Side-chain substitutions in a nanobody designed against LolA

A binding site that mixes oily side chains with charged ones poses a chemical problem: a binder must cover the nonpolar patches while leaving the polar groups with partners or access to water. The outer membrane lipoprotein carrier protein LolA from Verrucomicrobiota presents such a surface, spread over helices, strands and loops. Here a nanobody was altered step by step against it, with each variant made from the best design so far and compared with it. All structures and outcomes were computed, with the predicted interface as the basis for ranking, and none was measured.

Target sequence: MKPATAILVLTLLAAALTSRAEDAPGMADFLKEVTAACKRQDVARLEGLQYEAGAAPQMRKTNTAQWAYIFSGSYPEAGWHFDTVKFTPLEDLAKPIPDLQMAPAGSEEARQATKRANDARKDVLDSVTKPQSLKGKLYEYNLKVIGFVAIMFAKDKEQSGMMFPVGLDPEGRLRFAMLRSVEKENSPRP

Starting nanobody: QVQLQESGGGLVQPGGSLRLSCAASGDTFGINLVGWYRQAPGHQRELVAVKNSFGITTYTESVKGRFTISRDNARKMVYLQMNSLKPEDTAVYYCNAQRYFFRDGRNYAYEYWGQGTQVTVSS

Predicted structure:
Amino acid sequence: MKPATAILVLTLLAAALTSRAEDAPGMADFLKEVTAACKRQDVARLEGLQYEAGAAPQMRKTNTAQWAYIFSGSYPEAGWHFDTVKFTPLEDLAKPIPDLQMAPAGSEEARQATKRANDARKDVLDSVTKPQSLKGKLYEYNLKVIGFVAIMFAKDKEQSGMMFPVGLDPEGRLRFAMLRSVEKENSPRP
Amino acid sequence: QVQLQESGGGLVQPGGSLRLSCAASGDTFGINLVGWYRQAPGHQRELVAVKNSFGITTYTESVKGRFTISRDNARKMVYLQMNSLKPEDTAVYYCNAQRYFFRDGRNYAYEYWGQGTQVTVSS
Repeated sequence: MKPATAILVLTLLAAALTSRAEDAPGMADFLKEVTAACKRQDVARLEGLQYEAGAAPQMRKTNTAQWAYIFSGSYPEAGWHFDTVKFTPLEDLAKPIPDLQMAPAGSEEARQATKRANDARKDVLDSVTKPQSLKGKLYEYNLKVIGFVAIMFAKDKEQSGMMFPVGLDPEGRLRFAMLRSVEKENSPRP
Repeated sequence: QVQLQESGGGLVQPGGSLRLSCAASGDTFGINLVGWYRQAPGHQRELVAVKNSFGITTYTESVKGRFTISRDNARKMVYLQMNSLKPEDTAVYYCNAQRYFFRDGRNYAYEYWGQGTQVTVSS
């Protein structure tokens, strides 16, 4: 059975969504490349920005399906359109989500939902910083994840997005990270 | 605007298997986290399995190795395969999804629950 399709988590702190293009060398150029690819729905270009060394064999097919899905699904029918690309540093995801604006505000249901959102945030942090089990096998990202590139969509006054982990490859270039199987002989991550 | 509907619950003997399904409908864009929770009579609702945005799963300890969460984005389905069922697994099982979005300079999270499906494990 294949690894499950990655599901994107958007961290919704307004301050945390501020672009930090100067946080890593070449971030501004990387975001420009991703933006151009998204505007043209160029899946092949997005795949060219992945770091594939050591990636588990099935991960390329899974990522291709993910890229294709976000442009060709039913989301335009529901009124969602590509908006922009942003970078969220990993340290911003480490911060607790403050009291979320939820309806009805202040209810016990809202408190429990905020707690679950913070639990999910911690799980996302664990999934990019620690080896994780998928169907009894251990996986980790093939780059040291420094943050997330969010591909944002808009509908009316709402924005939502999908986040993809990124890191620096051995040449110091920004790339989308991919899952690799954990083995004792794995090369150290760059 | 998201509706979740569980199915696949029922009566099963100890050691048996069930597969729960959760169908999502409505505006499902931005569903970032999917999971299963359960509630037995006299107990609080507890996590069973959750699947994050990168395909990594977290299970409560008592179901590890027996239960498997999976998702089919094309069909808008979430599944829970339950093997080697025990009487202590008897509960109402709920599908859960979280959607995060940004509006008017503010962060929002909506959380959605299904109505639940009964799983009963007994002789």

Residues are numbered sequentially along each chain, rather than by an antibody scheme. Every substitution was in the nanobody, whose binding loops are CDR1, CDR2 and CDR3.

1. Changing Asp27 to Glu in CDR1 left predicted binding about the same. Both acids formed a hydrogen bond to the target's Trp80 and a salt bridge with its Lys155, although a few contacts elsewhere lapsed. The longer side chain apparently delivered the same carboxylate to the same partners, and Asp27 was kept.

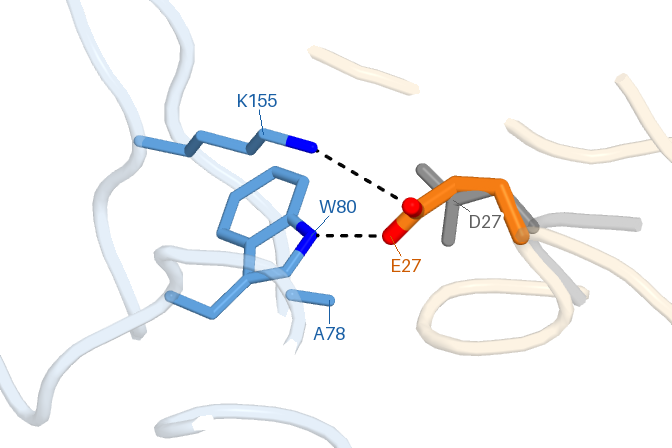
Asp27 to Glu near the target's Trp80 and Lys155, with the old side chain in gray, the new one in orange and target residues in blue. Dashes in these pictures mark polar contacts in a single prediction; the text counts only contacts that most of the models share.

2. Phe29 to Leu, also in CDR1, ranked lower. The phenyl ring had nestled among the target's Tyr75, Trp80, Phe153, Ser160 and Met162, whereas the leucine variant could not be placed reliably on the target. Leucine is hydrophobic too, but probably lacked the size and flat face that suit this aromatic cluster. Phe29 stayed.

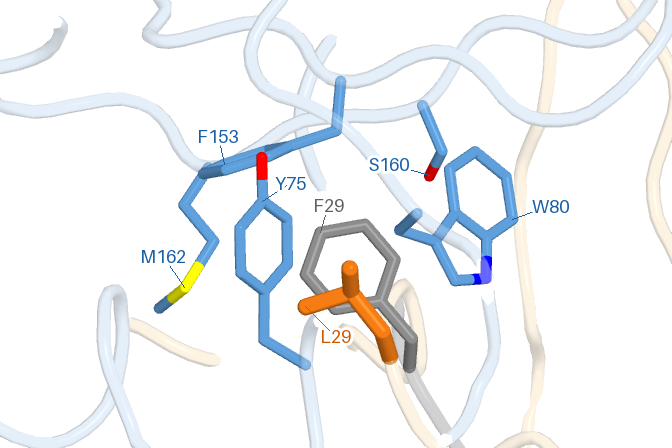
Phe29 to Leu, with the target's Tyr75, Trp80, Phe153 and Met162.

3. Together, Gly105 to Asn and Tyr108 to Ile in CDR3 were predicted to be severely damaging. Gly105 had made no consistent contact, Tyr108 had rested against the target's Gln101, and the variant yielded no trustworthy binding geometry. Losing either glycine's backbone freedom or the aromatic ring could have unsettled the loop. Neither substitution was retained.

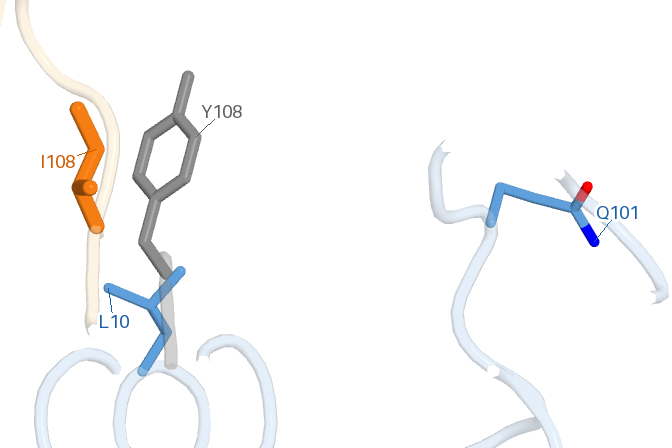
Tyr108 to Ile, with the target's Leu10 and Gln101.

4. With Phe101 to Thr and Asn107 to Glu, both in CDR3, predicted binding was stronger. Threonine touched the target's Glu158, as phenylalanine had. Asn107 had hydrogen-bonded to the target backbone at Leu13, Ala14 and Gln101, while Glu107 lay against the target's Val9 instead. The nanobody also shifted, its Ser53 gaining a backbone hydrogen bond to the target's Gln66 and its Phe54 reaching the target's Phe164, as some other contacts disappeared. A small polar residue may suit the acidic neighbor better than a phenyl ring, but the gain cannot be assigned to either substitution alone. This variant became the best design so far.

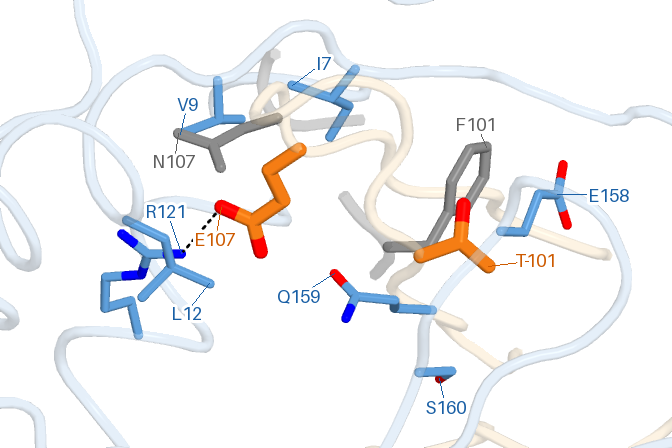
Asn107 to Glu and Phe101 to Thr, with target residues including Val9, Arg121 and Glu158.

5. Substituting Phe102 to Pro in CDR3 was expected to reduce affinity. Phe102 had formed a backbone-to-backbone hydrogen bond with the target's Gln159. Proline touched Gln159 and nearby Met152, but that bond was gone, and the repositioned nanobody also lost some contacts through Arg103. Because proline has no amide hydrogen and restricts the backbone, it probably disturbed the pairing with this target strand. New contacts elsewhere did not compensate, and Phe102 remained.

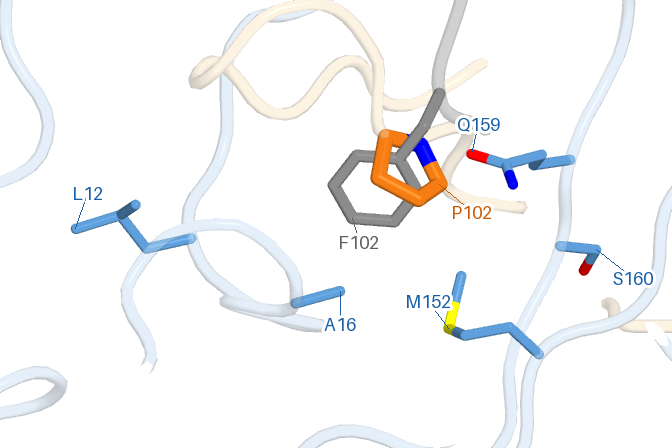
Phe102 to Pro, with the target's Met152, Gln159 and Ser160.

6. Phe54 to Gly in CDR2 was predicted to be tolerated, with little change in rank. The ring had contacted the target's Val124, Phe148, Met163, Phe164 and Pro165. After a shift in the binding geometry, glycine only grazed the target's Ala6, Ile7 and Leu8. The contacts do not explain why losing so much hydrophobic packing cost so little. With no gain, Phe54 was kept.

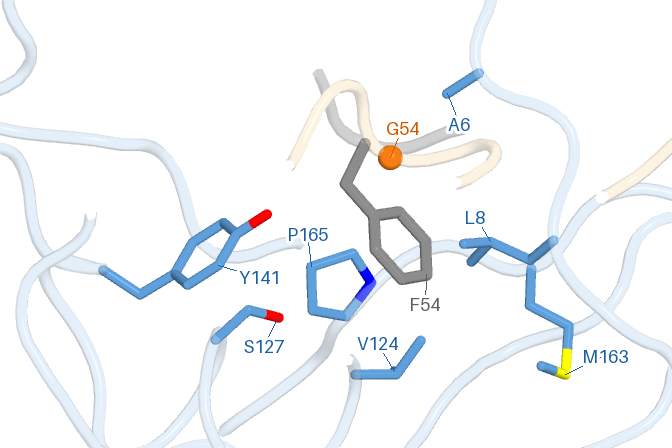
Phe54 to Gly, with target residues including Val124, Met163 and Pro165.

7. The variant carrying Ile56 to Tyr in CDR2 ranked higher. Isoleucine had touched the target's Ser127, Gln132 and Leu179. As the nanobody settled into a new position, tyrosine kept Ser127 and Gln132, left Leu179, and extended over Asp123 and Asp126 on a target helix. A broad ring with a polar hydroxyl plausibly suited this polar surface better than a purely aliphatic side chain. Tyr56 was carried forward.

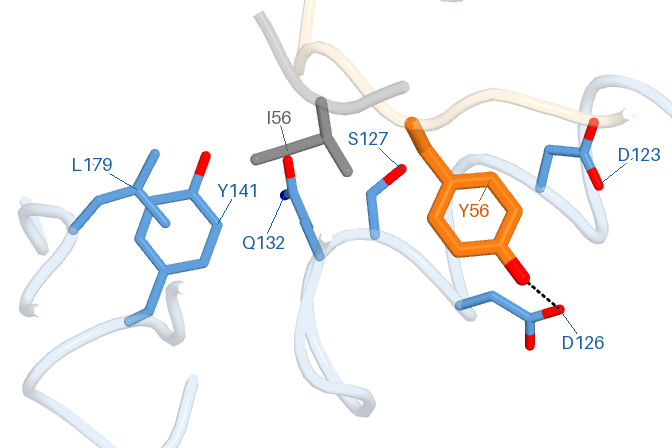
Ile56 to Tyr, with the target's Asp123, Asp126, Ser127 and Gln132.

8. Predicted binding was weaker after Glu107 to Tyr in CDR3. By this stage the glutamate merely brushed the target's Val9 and Leu13, while tyrosine made closer contact with the target's Ala14. Added contact was therefore no guarantee of improvement. The negative charge may have been useful with the target's Arg121 in the vicinity, though no salt bridge supported that idea. Glu107 stayed.

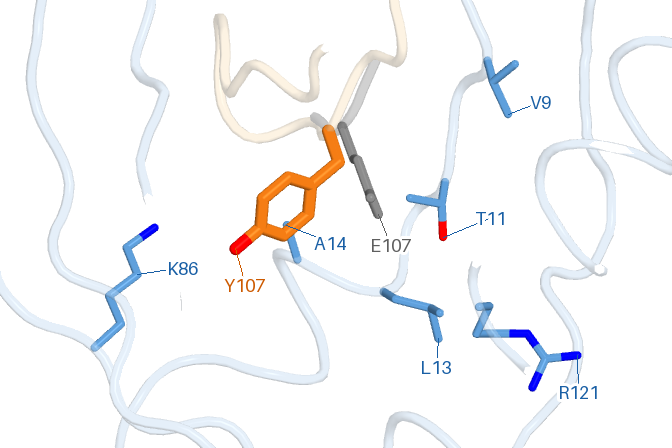
Glu107 to Tyr, with target residues including Val9, Leu13, Ala14 and Arg121.

9. Tyr100 to Arg in CDR3 made little difference to the ranking. Both residues kept a backbone hydrogen bond to the target's Ser160, although arginine brought a positive charge close to the target's Arg121. Preserving the main-chain interaction may have mattered more than this potential repulsion. Tyr100 was retained.

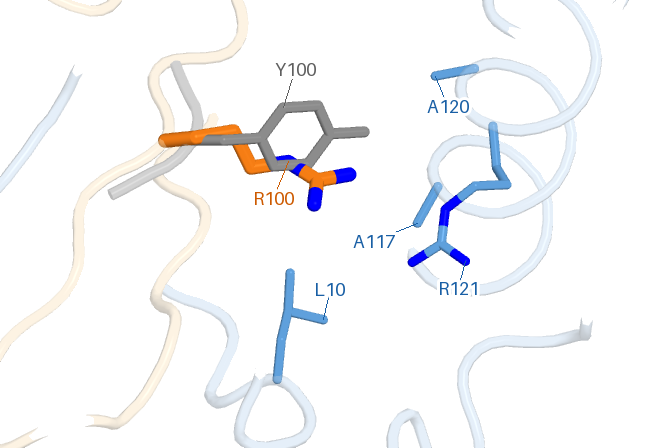
Tyr100 to Arg, with the target's Ala117, Ala120 and Arg121.

10. Combining Tyr56 to Gln in CDR2 with Tyr108 to Met in CDR3 was predicted to be damaging. In the shifted complex, glutamine still touched the target's Ser127 but no longer covered its Asp123, Asp126 or Gln132. Methionine lost the light contact that Tyr108 had made with the target's Ile7, Leu8 and Val9. The result was consistent with a need for a broad ring at position 56, although either substitution could have been responsible. Both tyrosines were kept.

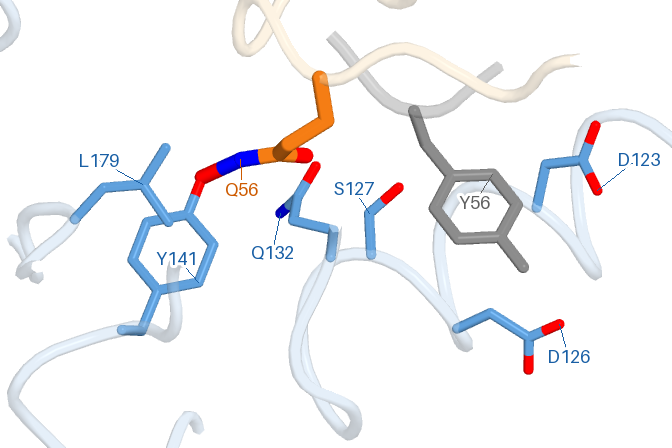
Tyr56 to Gln, with the target's Asp123, Asp126, Ser127 and Gln132.

11. The variant with Asn52 to Ser in CDR2 ranked far lower. Asparagine had hydrogen-bonded to the target's Ser127, whereas serine found no stable partner. The bond between the nanobody's Thr58 and the target's Asp123 vanished as well. Serine was probably too short to bridge the gap, and the double loss suggests that Asn52 helped hold the loop against the helix. Asn52 remained.

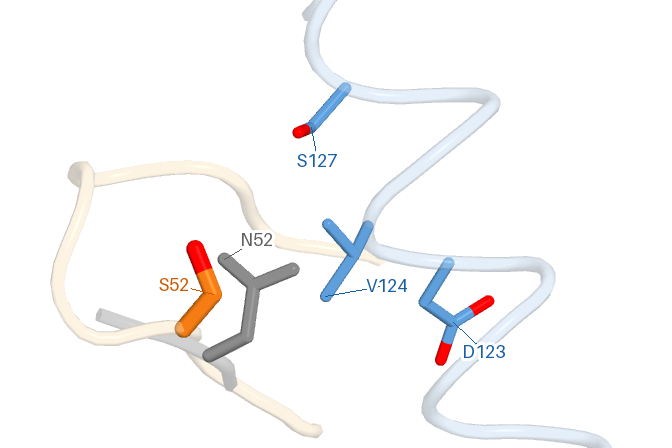
Asn52 to Ser, with the target's Asp123, Val124 and Ser127.

12. Gly30 to Leu in CDR1 was predicted to be roughly neutral. Glycine had only skimmed the target's Ser160 and Gly161, while leucine pressed against both and reached its Trp80, Phe153 and Met162. Elsewhere contacts came and went, with the nanobody's Phe29 losing the target's Ser160. The extra packing may have been offset by crowding or lost loop flexibility, and Gly30 was kept.

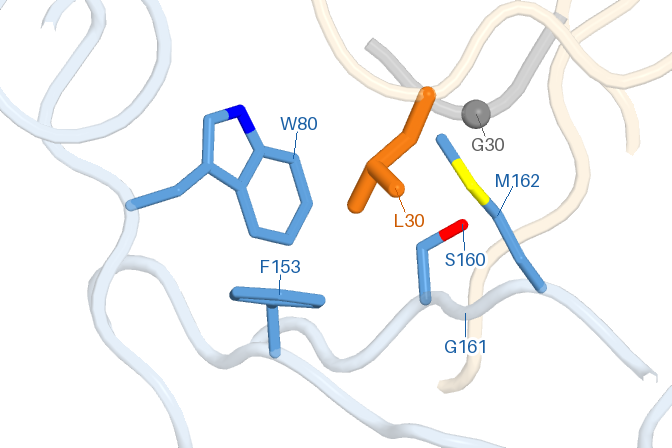
Gly30 to Leu, with target residues including Trp80, Phe153 and Met162.

13. Pairing Tyr100 to Asp with Tyr112 to Pro in CDR3 was expected to reduce affinity sharply. Tyr100 had supplied the backbone bond to the target's Ser160, and Tyr112 had touched the target's Ala4, but the variant's placement was too uncertain to assign contacts. Proline may have distorted the base of the loop, or the short acid may have been poorly accommodated. The two effects could not be separated, and both substitutions were dropped.

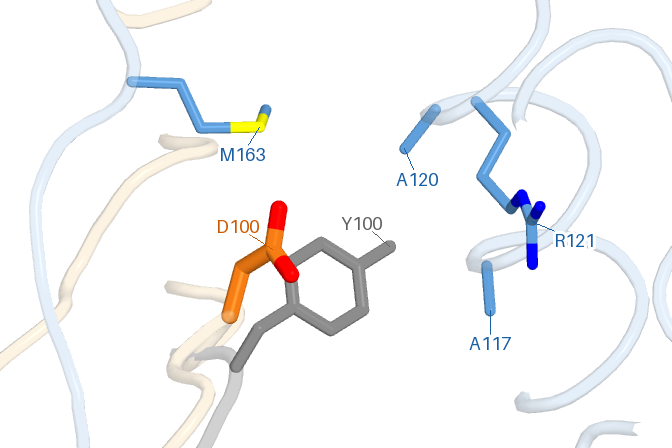
Tyr100 to Asp, with the variant laid onto the earlier design's pose near the target's Ala117, Ala120, Arg121 and Met163.

14. Tyr112 to His in CDR3 left the rank essentially unchanged. Histidine lay against the target's Ala4 just as tyrosine had, suggesting that a smaller ring was enough for this modest contact. Tyr112 stayed.

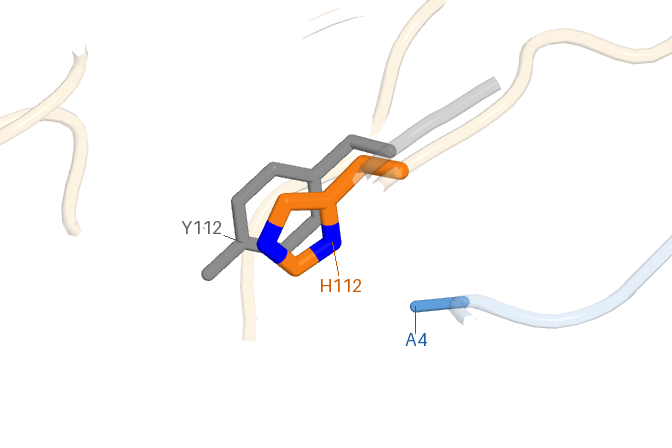
Tyr112 to His beside the target's Ala4.

15. Ala109 to Met in CDR3 was predicted to be advantageous. Alanine had made only glancing contact with the target's Ile7, while methionine also reached its Leu8, Ala113 and Ala117. These contacts were all light, so the explanation is tentative, but a flexible nonpolar chain may have filled space between the target's N-terminal strand and a helix. Met109 was adopted.

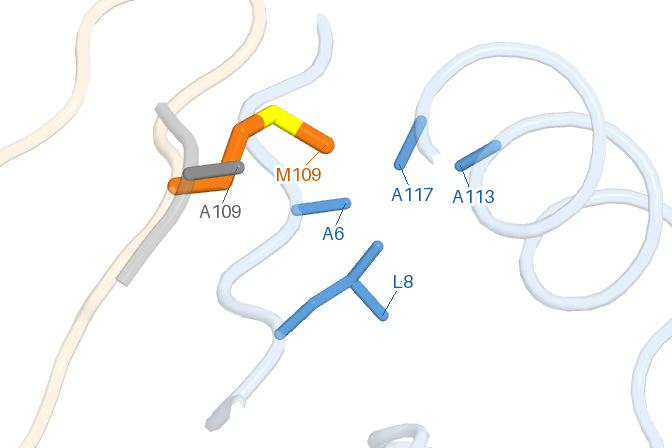
Ala109 to Met, with the target's Ala6, Leu8, Ala113 and Ala117.

The best design overall carried Ile56 to Tyr, Phe101 to Thr, Asn107 to Glu and Ala109 to Met. It ranked far higher than the starting nanobody, and its interface was predicted with confidence.

Final nanobody: QVQLQESGGGLVQPGGSLRLSCAASGDTFGINLVGWYRQAPGHQRELVAVKNSFGYTTYTESVKGRFTISRDNARKMVYLQMNSLKPEDTAVYYCNAQRYTFRDGREYMYEYWGQGTQVTVSS

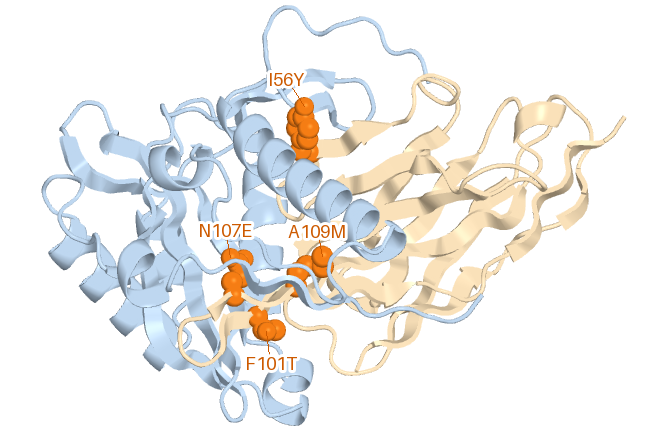
The final complex, with the target in pale blue, the nanobody in pale orange and the side chains that differ from the start as orange spheres.

Against this target, the predictions favor an interface shared among the three loops. In CDR1, they favor phenylalanine at position 29 for the target's Tyr75, Trp80 and Phe153, while either acid at 27 served the target's Lys155. In CDR2, they favor Asn52 bonding to the target's Ser127 and a broad tyrosine at 56 along the same helix, beside Thr58 and its bond to the target's Asp123. In CDR3, they favor a backbone at 100 and 102 able to bond with the target's Ser160 and Gln159, the Thr101 and Glu107 pair, and a longer nonpolar chain at 109. Salt bridges from the nanobody's Arg103 and Glu111 to the target's Glu158 and Arg116, respectively, completed the modelled interface but were never tested by substitution.

The predictions argue against leucine at 29, serine at 52, proline at 102 and tyrosine at 107. They also advise caution in replacing Tyr108 or putting proline at 112, though those substitutions were only seen in pairs. Positions 30 and 54 tolerated large changes in size, so extensive contact alone did not mark a residue as important for predicted binding.